Researcher: The target is a bacterial (2Fe-2S)-binding protein.

Target sequence: MTTITLDFVLNNQRLVREEVDQDLMLNDLLREDLGLTGTKFGCGIAVCRVCTVAVQRVPGAHLEPVRSCTTPVSAIQGKIVTTVEGLEQDGVLHPLQQAFLKHFSFQCGYSAPGFLMASYCLLDKLRRSPVSKDKIDHVINDAVGQHVCRCTGYVRYYRAIKEVILETRGLVV

Starting minibinder: SKEEEEEEMKEKMRKFFKFLITGDDKEVHEIYNKFQPELNKLGINLDEEFTEEQEIKIEKIMVKFGKEIA

Co-folded model of the target and the binder:
Amino acid sequence: MTTITLDFVLNNQRLVREEVDQDLMLNDLLREDLGLTGTKFGCGIAVCRVCTVAVQRVPGAHLEPVRSCTTPVSAIQGKIVTTVEGLEQDGVLHPLQQAFLKHFSFQCGYSAPGFLMASYCLLDKLRRSPVSKDKIDHVINDAVGQHVCRCTGYVRYYRAIKEVILETRGLVV
Amino acid sequence: SKEEEEEEMKEKMRKFFKFLITGDDKEVHEIYNKFQPELNKLGINLDEEFTEEQEIKIEKIMVKFGKEIA
Repeated sequence: MTTITLDFVLNNQRLVREEVDQDLMLNDLLREDLGLTGTKFGCGIAVCRVCTVAVQRVPGAHLEPVRSCTTPVSAIQGKIVTTVEGLEQDGVLHPLQQAFLKHFSFQCGYSAPGFLMASYCLLDKLRRSPVSKDKIDHVINDAVGQHVCRCTGYVRYYRAIKEVILETRGLVV
Repeated sequence: SKEEEEEEMKEKMRKFFKFLITGDDKEVHEIYNKFQPELNKLGINLDEEFTEEQEIKIEKIMVKFGKEIA
């Protein structure tokens, strides 16, 4: 077993942990070691995407959706990780969370965190490269279309995400 | 006041929402197993727009469970 001193930013807080197995999966670190159970475990083979978190290399870099169940902690060394617990700021839900609640886009609750984090990364992408209105459904599908949802929540997820895109300044040309 | 009651209901709904998406797996499963049957009794097609009456019924169930996790 090869260990590292893991040093990264998690939900705006620097976290340093010594003697971490470099091959420990990020999902296991988050859930088992840190108690952050909003990041779900599903298939374990990076297919269903319920385990999605947001990762950026440095402040100001692009947010990338990462499937935490097959991502070793060594791959996020020195980076910035945001989980669904980190979306709320100062007691205020993120606009995506508010829209998910408004549209009841969380029926079973299990797939919602993955959809939230993938759409969070989508908003970052759109802020940097806004799209025309006729492309909105396409970019939503690219971001979340492969997420697996057993509770038939796709229509409501898409509706919530589209509402936020349309209501947020600068995302649509 | 009615405004205070409405905001209290919204707070319970937010609490239930946050609990479902971030909560401990065992605790969430226990609550969801009580929530799902009540939702199913409404017979609502989740792929369609909800009527105002349906939304009120869903919201009341969410408020109930938001109070239980307090």

All structures and changes in binding discussed here are predictions, not measurements.

The first round is G23N, at a binder loop glycine with a backbone hydrogen bond to target T37. What happens?

Modeller: It is predicted to weaken binding greatly, and the variant cannot be placed reliably on the target. Glycine may allow a tight turn or close approach that asparagine hinders.

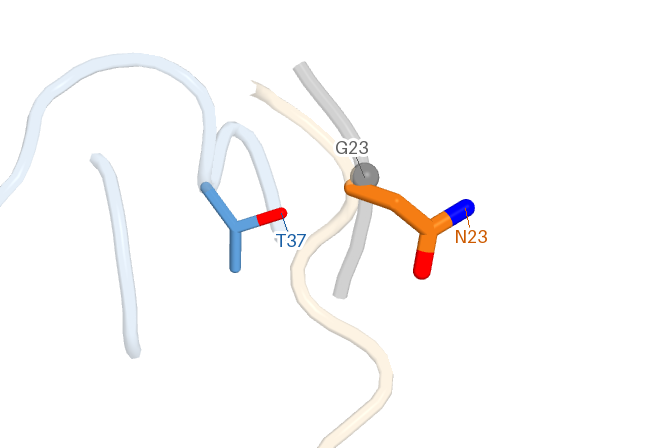
G23N overlaid on the earlier pose near target T37, with the old residue gray, the new one orange and the target's residues blue. Here and below, any dashes link polar atoms that lie close in one sampled model; the text follows the consensus of the predictions, so the two can differ.

Researcher: What about F35Q? F35, in the binder's second helix, only grazes target Q107.

Modeller: Predicted affinity is far lower than for the starting design, with no dependable bound arrangement. So faint a contact doesn't explain that; perhaps the ring supports the binder's own fold.

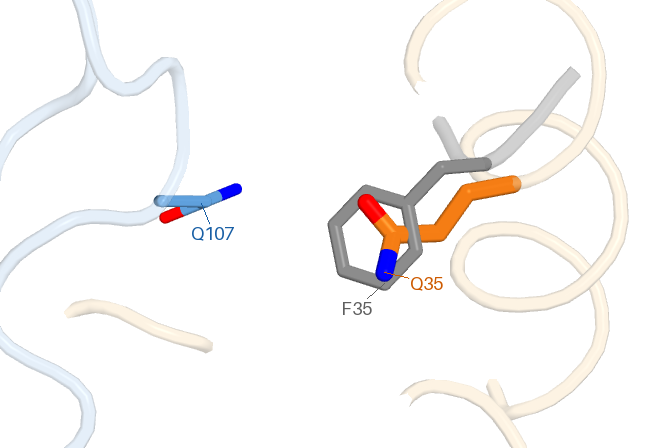
F35Q overlaid on the earlier pose, beside target Q107.

Researcher: L20, in the binder's first helix, rests against target F106. How does L20E do?

Modeller: It badly underperforms the start in silico, and its placement is uncertain. A charged carboxylate is probably a poor replacement for leucine against an aromatic ring.

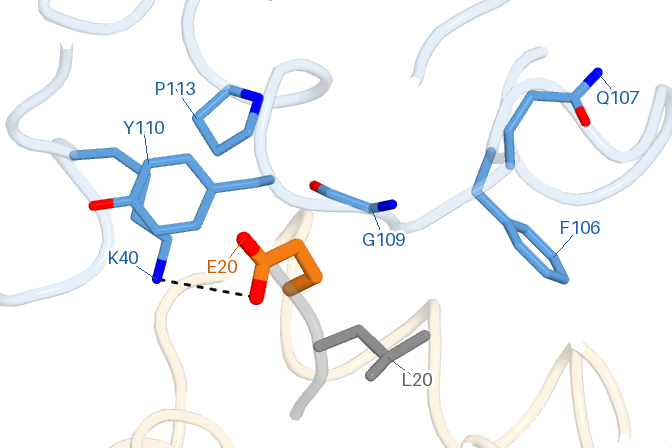
L20E with target K40, F106, Q107 and Y110.

Researcher: And L20P, replacing that same neighbour of target F106?

Modeller: It is predicted to bind far worse, again without a trustworthy pose. Proline can distort a helix, and both replacements likely sacrifice leucine's hydrophobic fit.

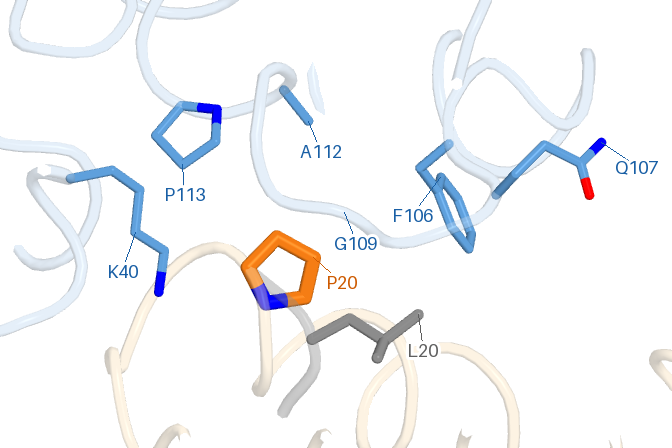
L20P with target K40, F106, Q107 and P113.

Researcher: E59K reverses a charge in the binder's third helix, where E59 lies against target F104. What follows?

Modeller: Predicted affinity is about the same, so the start remains the best design so far. Lysine makes no lasting target contact, which suggests that the glutamate's contact contributes little.

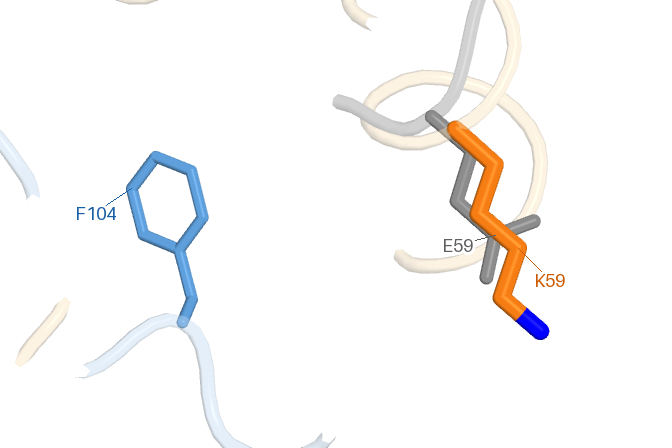
E59K beside target F104.

Researcher: Binder loop residue L46 touches target Q107 and has a backbone hydrogen bond to target R156. What does L46M do?

Modeller: It is predicted to strengthen binding and is carried forward. M46 keeps the bond to R156 and leans on target F104. Elsewhere, binder I21 gains a backbone hydrogen bond to target K40 and contacts with target V84 and P113. The flexible, unbranched methionine may let the whole binder settle more snugly.

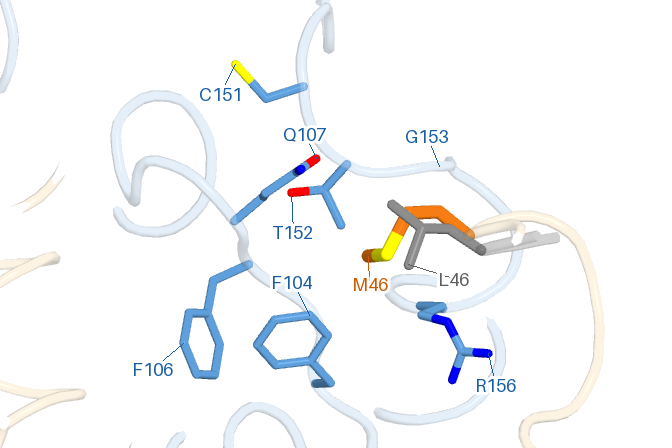
L46M among target F104, Q107, T152 and R156.

Researcher: On that design, what about R14Q? R14, in the binder's first helix, lies along target L93 and L101.

Modeller: It comes out about level with the L46M design in silico and is not kept. Glutamine touches both leucines, although binder I21 loses its contact with target V84. The side chain's carbon stem probably matters more here than its charge.

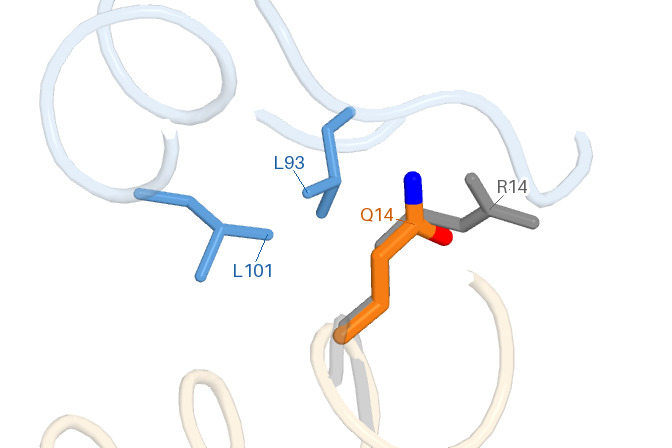
R14Q with target L93 and L101.

Researcher: T22, in the same helix, has a backbone hydrogen bond to target T37 and touches target G38 and E85. How does T22D fare?

Modeller: Its predicted binding scores far below the best design so far. Aspartate stays against E85 but loses the other contacts. Placing negative charges together likely costs more than is recovered by new salt bridges from binder R14 to target E88 and binder D25 to target K40.

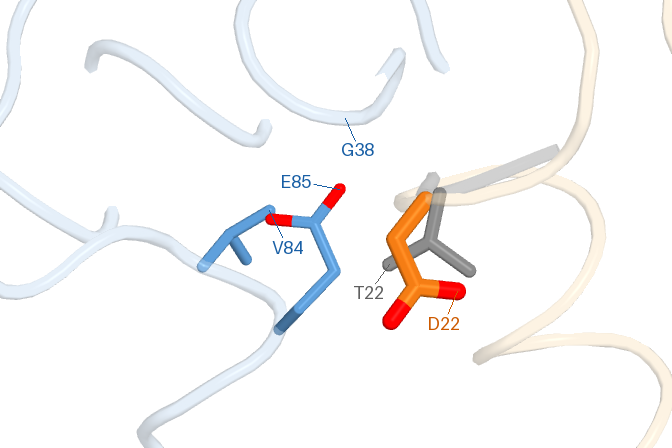
T22D with target G38, V84 and E85.

Researcher: D24E lengthens a binder loop residue whose backbone hydrogen-bonds to target T37. What is the result?

Modeller: Predicted affinity is much lower, and no clear binding mode emerges. The backbone contact alone doesn't explain it. Since the charge is unchanged, aspartate's shorter reach may help shape the loop.

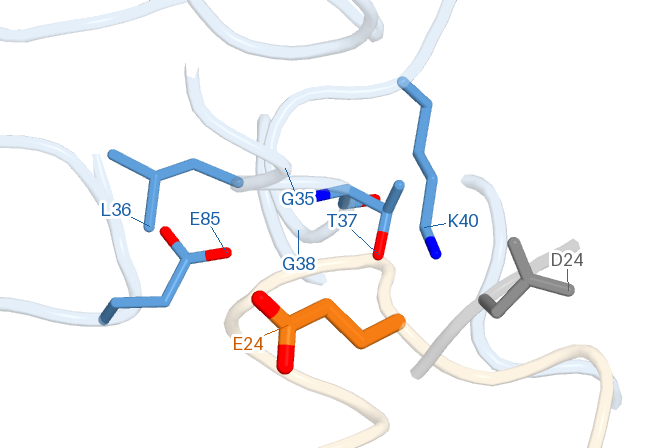
D24E overlaid on the earlier pose, near target T37, G38, K40 and E85.

Researcher: L20D returns to the binder leucine that sits against target F106. How does this round go?

Modeller: The variant is predicted to bind far worse than the L46M design, and where it would sit is unclear. Like glutamate and proline, aspartate probably cannot give that ring the nonpolar cover that leucine provides from a regular helix.

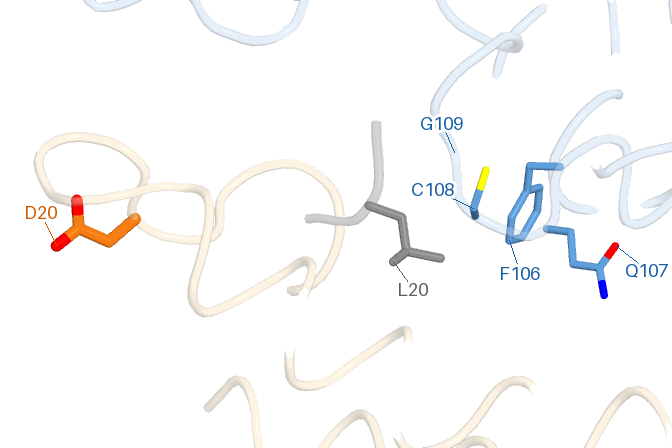
L20D overlaid on the earlier pose, near target F106, Q107, C108 and G109.

Researcher: D25, in the binder's second helix, forms a salt bridge with target R31. What about D25M?

Modeller: This mutation is predicted to weaken binding sharply, leaving the binder's position unresolved. Neutral methionine cannot pair with arginine's charge, which is the likely cause.

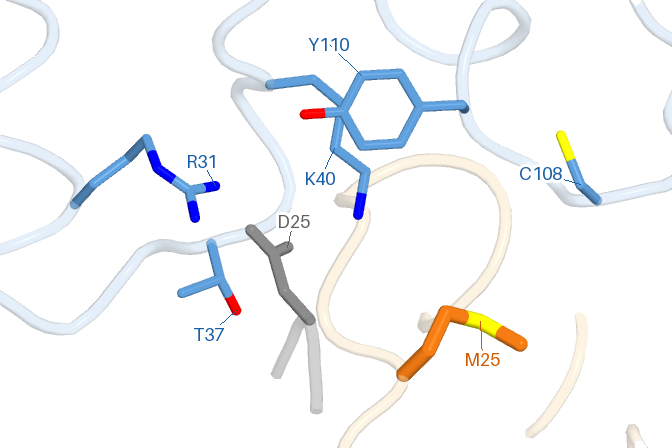
D25M overlaid on the earlier pose, near target R31, T37, K40 and Y110.

Researcher: I21, in the binder's first helix, nestles against target V84, A112, P113 and L116, with a backbone hydrogen bond to target K40. What does I21A do?

Modeller: It underperforms the best design so far by a wide margin in silico, and no reliable complex emerges. Alanine's single methyl group is probably too small to occupy the hollow lined by those nonpolar residues.

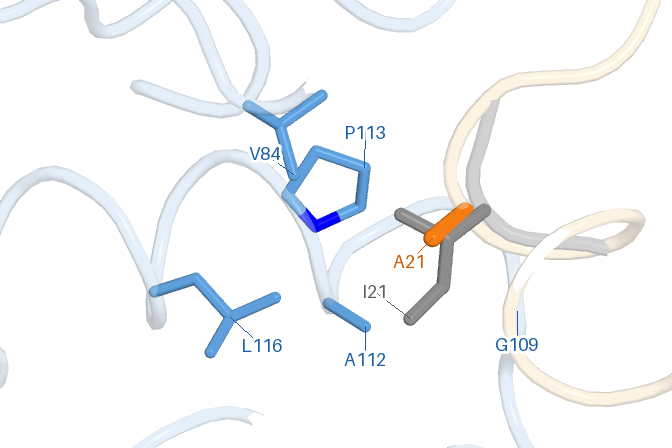
I21A with target V84, A112, P113 and L116.

Researcher: One helical turn earlier, binder F17 contacts target L93, Q97, F100, L101 and F106. What happens with F17V?

Modeller: Predicted affinity is far lower, and the bound arrangement is in doubt. Valine is hydrophobic too, but it likely lacks the reach of a phenyl ring across this broad patch of leucines and phenylalanines. Its branching close to the backbone also suits a helix less well.

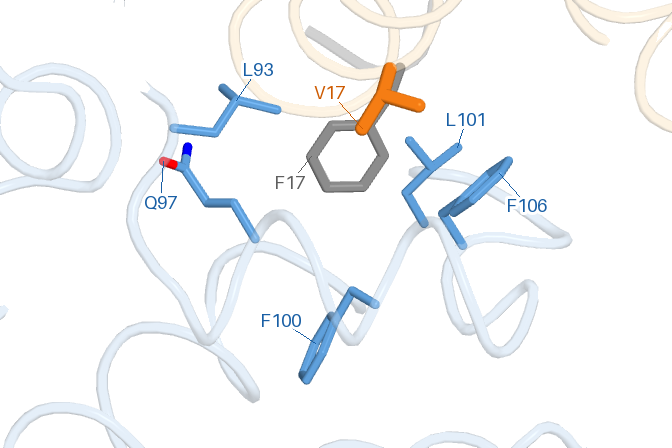
F17V among target L93, Q97, F100, L101 and F106.

Researcher: D25Y puts an aromatic residue where the binder's aspartate pairs with target R31. How does it compare?

Modeller: It scores far below the L46M design in predicted binding, with no convincing placement. Tyrosine and methionine differ in shape, yet both remove the negative charge and add bulk. That suggests the position needs a compact, acidic partner for R31.

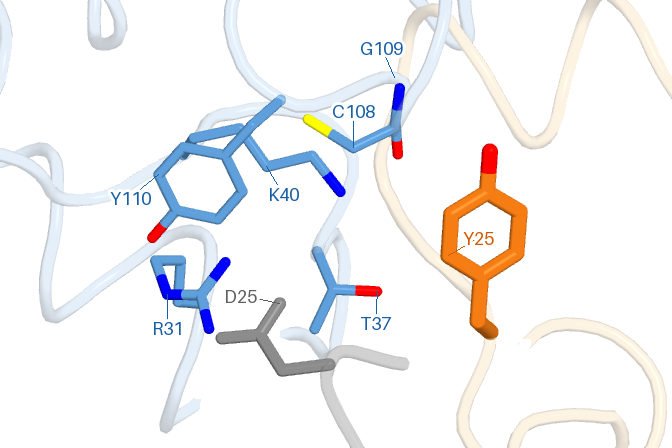
D25Y overlaid on the earlier pose, near target R31, K40, C108 and Y110.

Researcher: What about T22H, at the binder threonine that touches target G38 and E85 and bonds through its backbone to target T37?

Modeller: Predicted binding is essentially unchanged, so threonine stays. Histidine retains the T37 bond, adds a hydrogen bond between its backbone and that of G38, and rests on target V84 and E85. Hydrogen bonds also appear from the backbone of binder G23 to target K40 and from binder Y32 to target Q107, without a clear net benefit. Since a larger residue fits, aspartate's trouble here was more likely its charge than a lack of room.

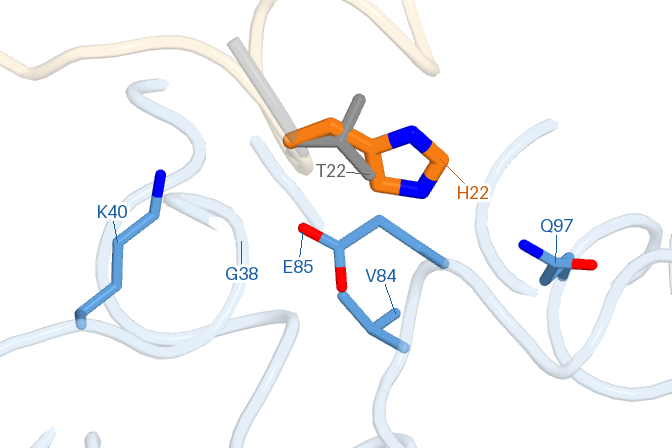
T22H with target G38, K40, V84 and E85.

Researcher: I21T brings a hydroxyl group to where the binder's isoleucine meets target V84, A112, P113 and L116 and makes its backbone bond to target K40. What is the outcome?

Modeller: It outperforms the L46M design in silico, making I21T/L46M the best design so far. Threonine only brushes target G38, K40, V84, F106, G109, A112 and P113, so its contacts don't explain the gain. Unlike alanine, it keeps isoleucine's branch next to the backbone. It may fill enough of the hollow while letting its neighbours sit more comfortably.

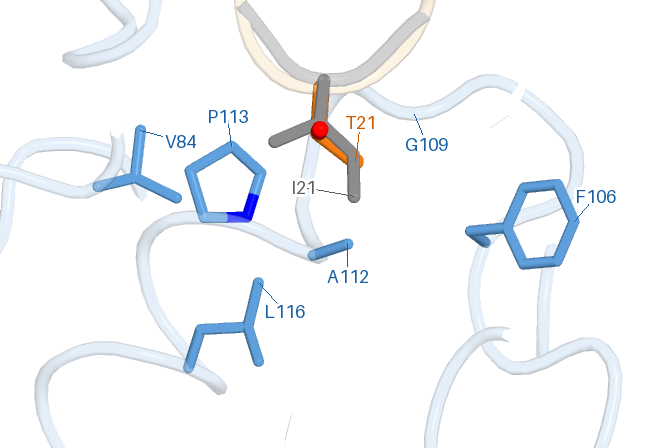
I21T among target V84, F106, A112, P113 and L116.

Researcher: On that design, E55Q removes a charge from the binder's third helix, where E55 has no persistent contact with the target. What does it do?

Modeller: Predicted affinity stays about where it was, and the mutation is not adopted. Glutamine just reaches target K102, and binder F17 regains a contact with target L93. The position seems too peripheral for this change of charge to matter much.

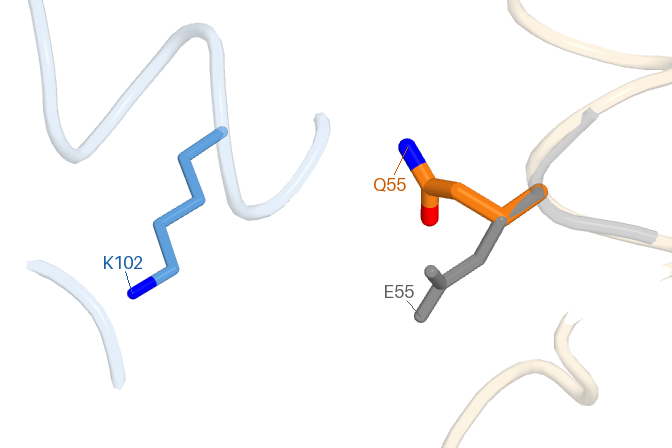
E55Q beside target K102.

Researcher: Which design comes out best overall?

Modeller: It is I21T/L46M, which is predicted to bind far better than the start and has a confidently modelled interface.

Final sequence: SKEEEEEEMKEKMRKFFKFLTTGDDKEVHEIYNKFQPELNKLGINMDEEFTEEQEIKIEKIMVKFGKEIA

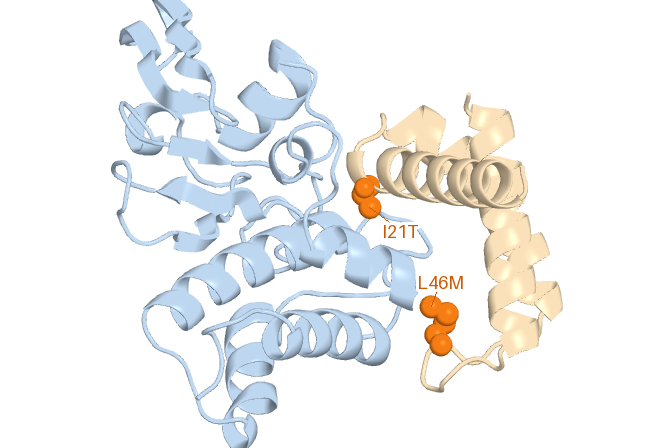
The final complex, with the target pale blue, the binder pale orange and the side chains changed by I21T/L46M as orange spheres.

Researcher: So what does this target want from a binder?

Modeller: The predictions favor a hydrophobic centre, with a large aromatic side chain at binder position 17 against target F100, L101 and F106, and leucine at 20 against F106. Binder F50, I58 and M62 cover target F104, though no round tests them. Methionine is preferred to leucine at 46, where in the final complex it lies against target Q107, T152 and R156 and keeps its backbone bond to R156.

Beside that centre, they favor a closely fitted polar turn. The backbone of binder residues 22 to 24 hydrogen-bonds to target T37, with glycine preferred at 23 and aspartate at 24, while aspartate at 25 pairs with target R31. Binder position 21 does best with small, branched threonine, and 22 accepts threonine or histidine. There is also latitude at binder positions 14, 55 and 59, where the charge changes tried make little predicted difference.

The predictions argue against an acid or proline at binder position 20, aspartate at 22 beside target E85, and bulky neutral residues at 25. They also disfavor shrinking 17 to valine or 21 to alanine, enlarging the loop residues at 23 and 24, and trading F35 for glutamine, even though that ring hardly reaches the target.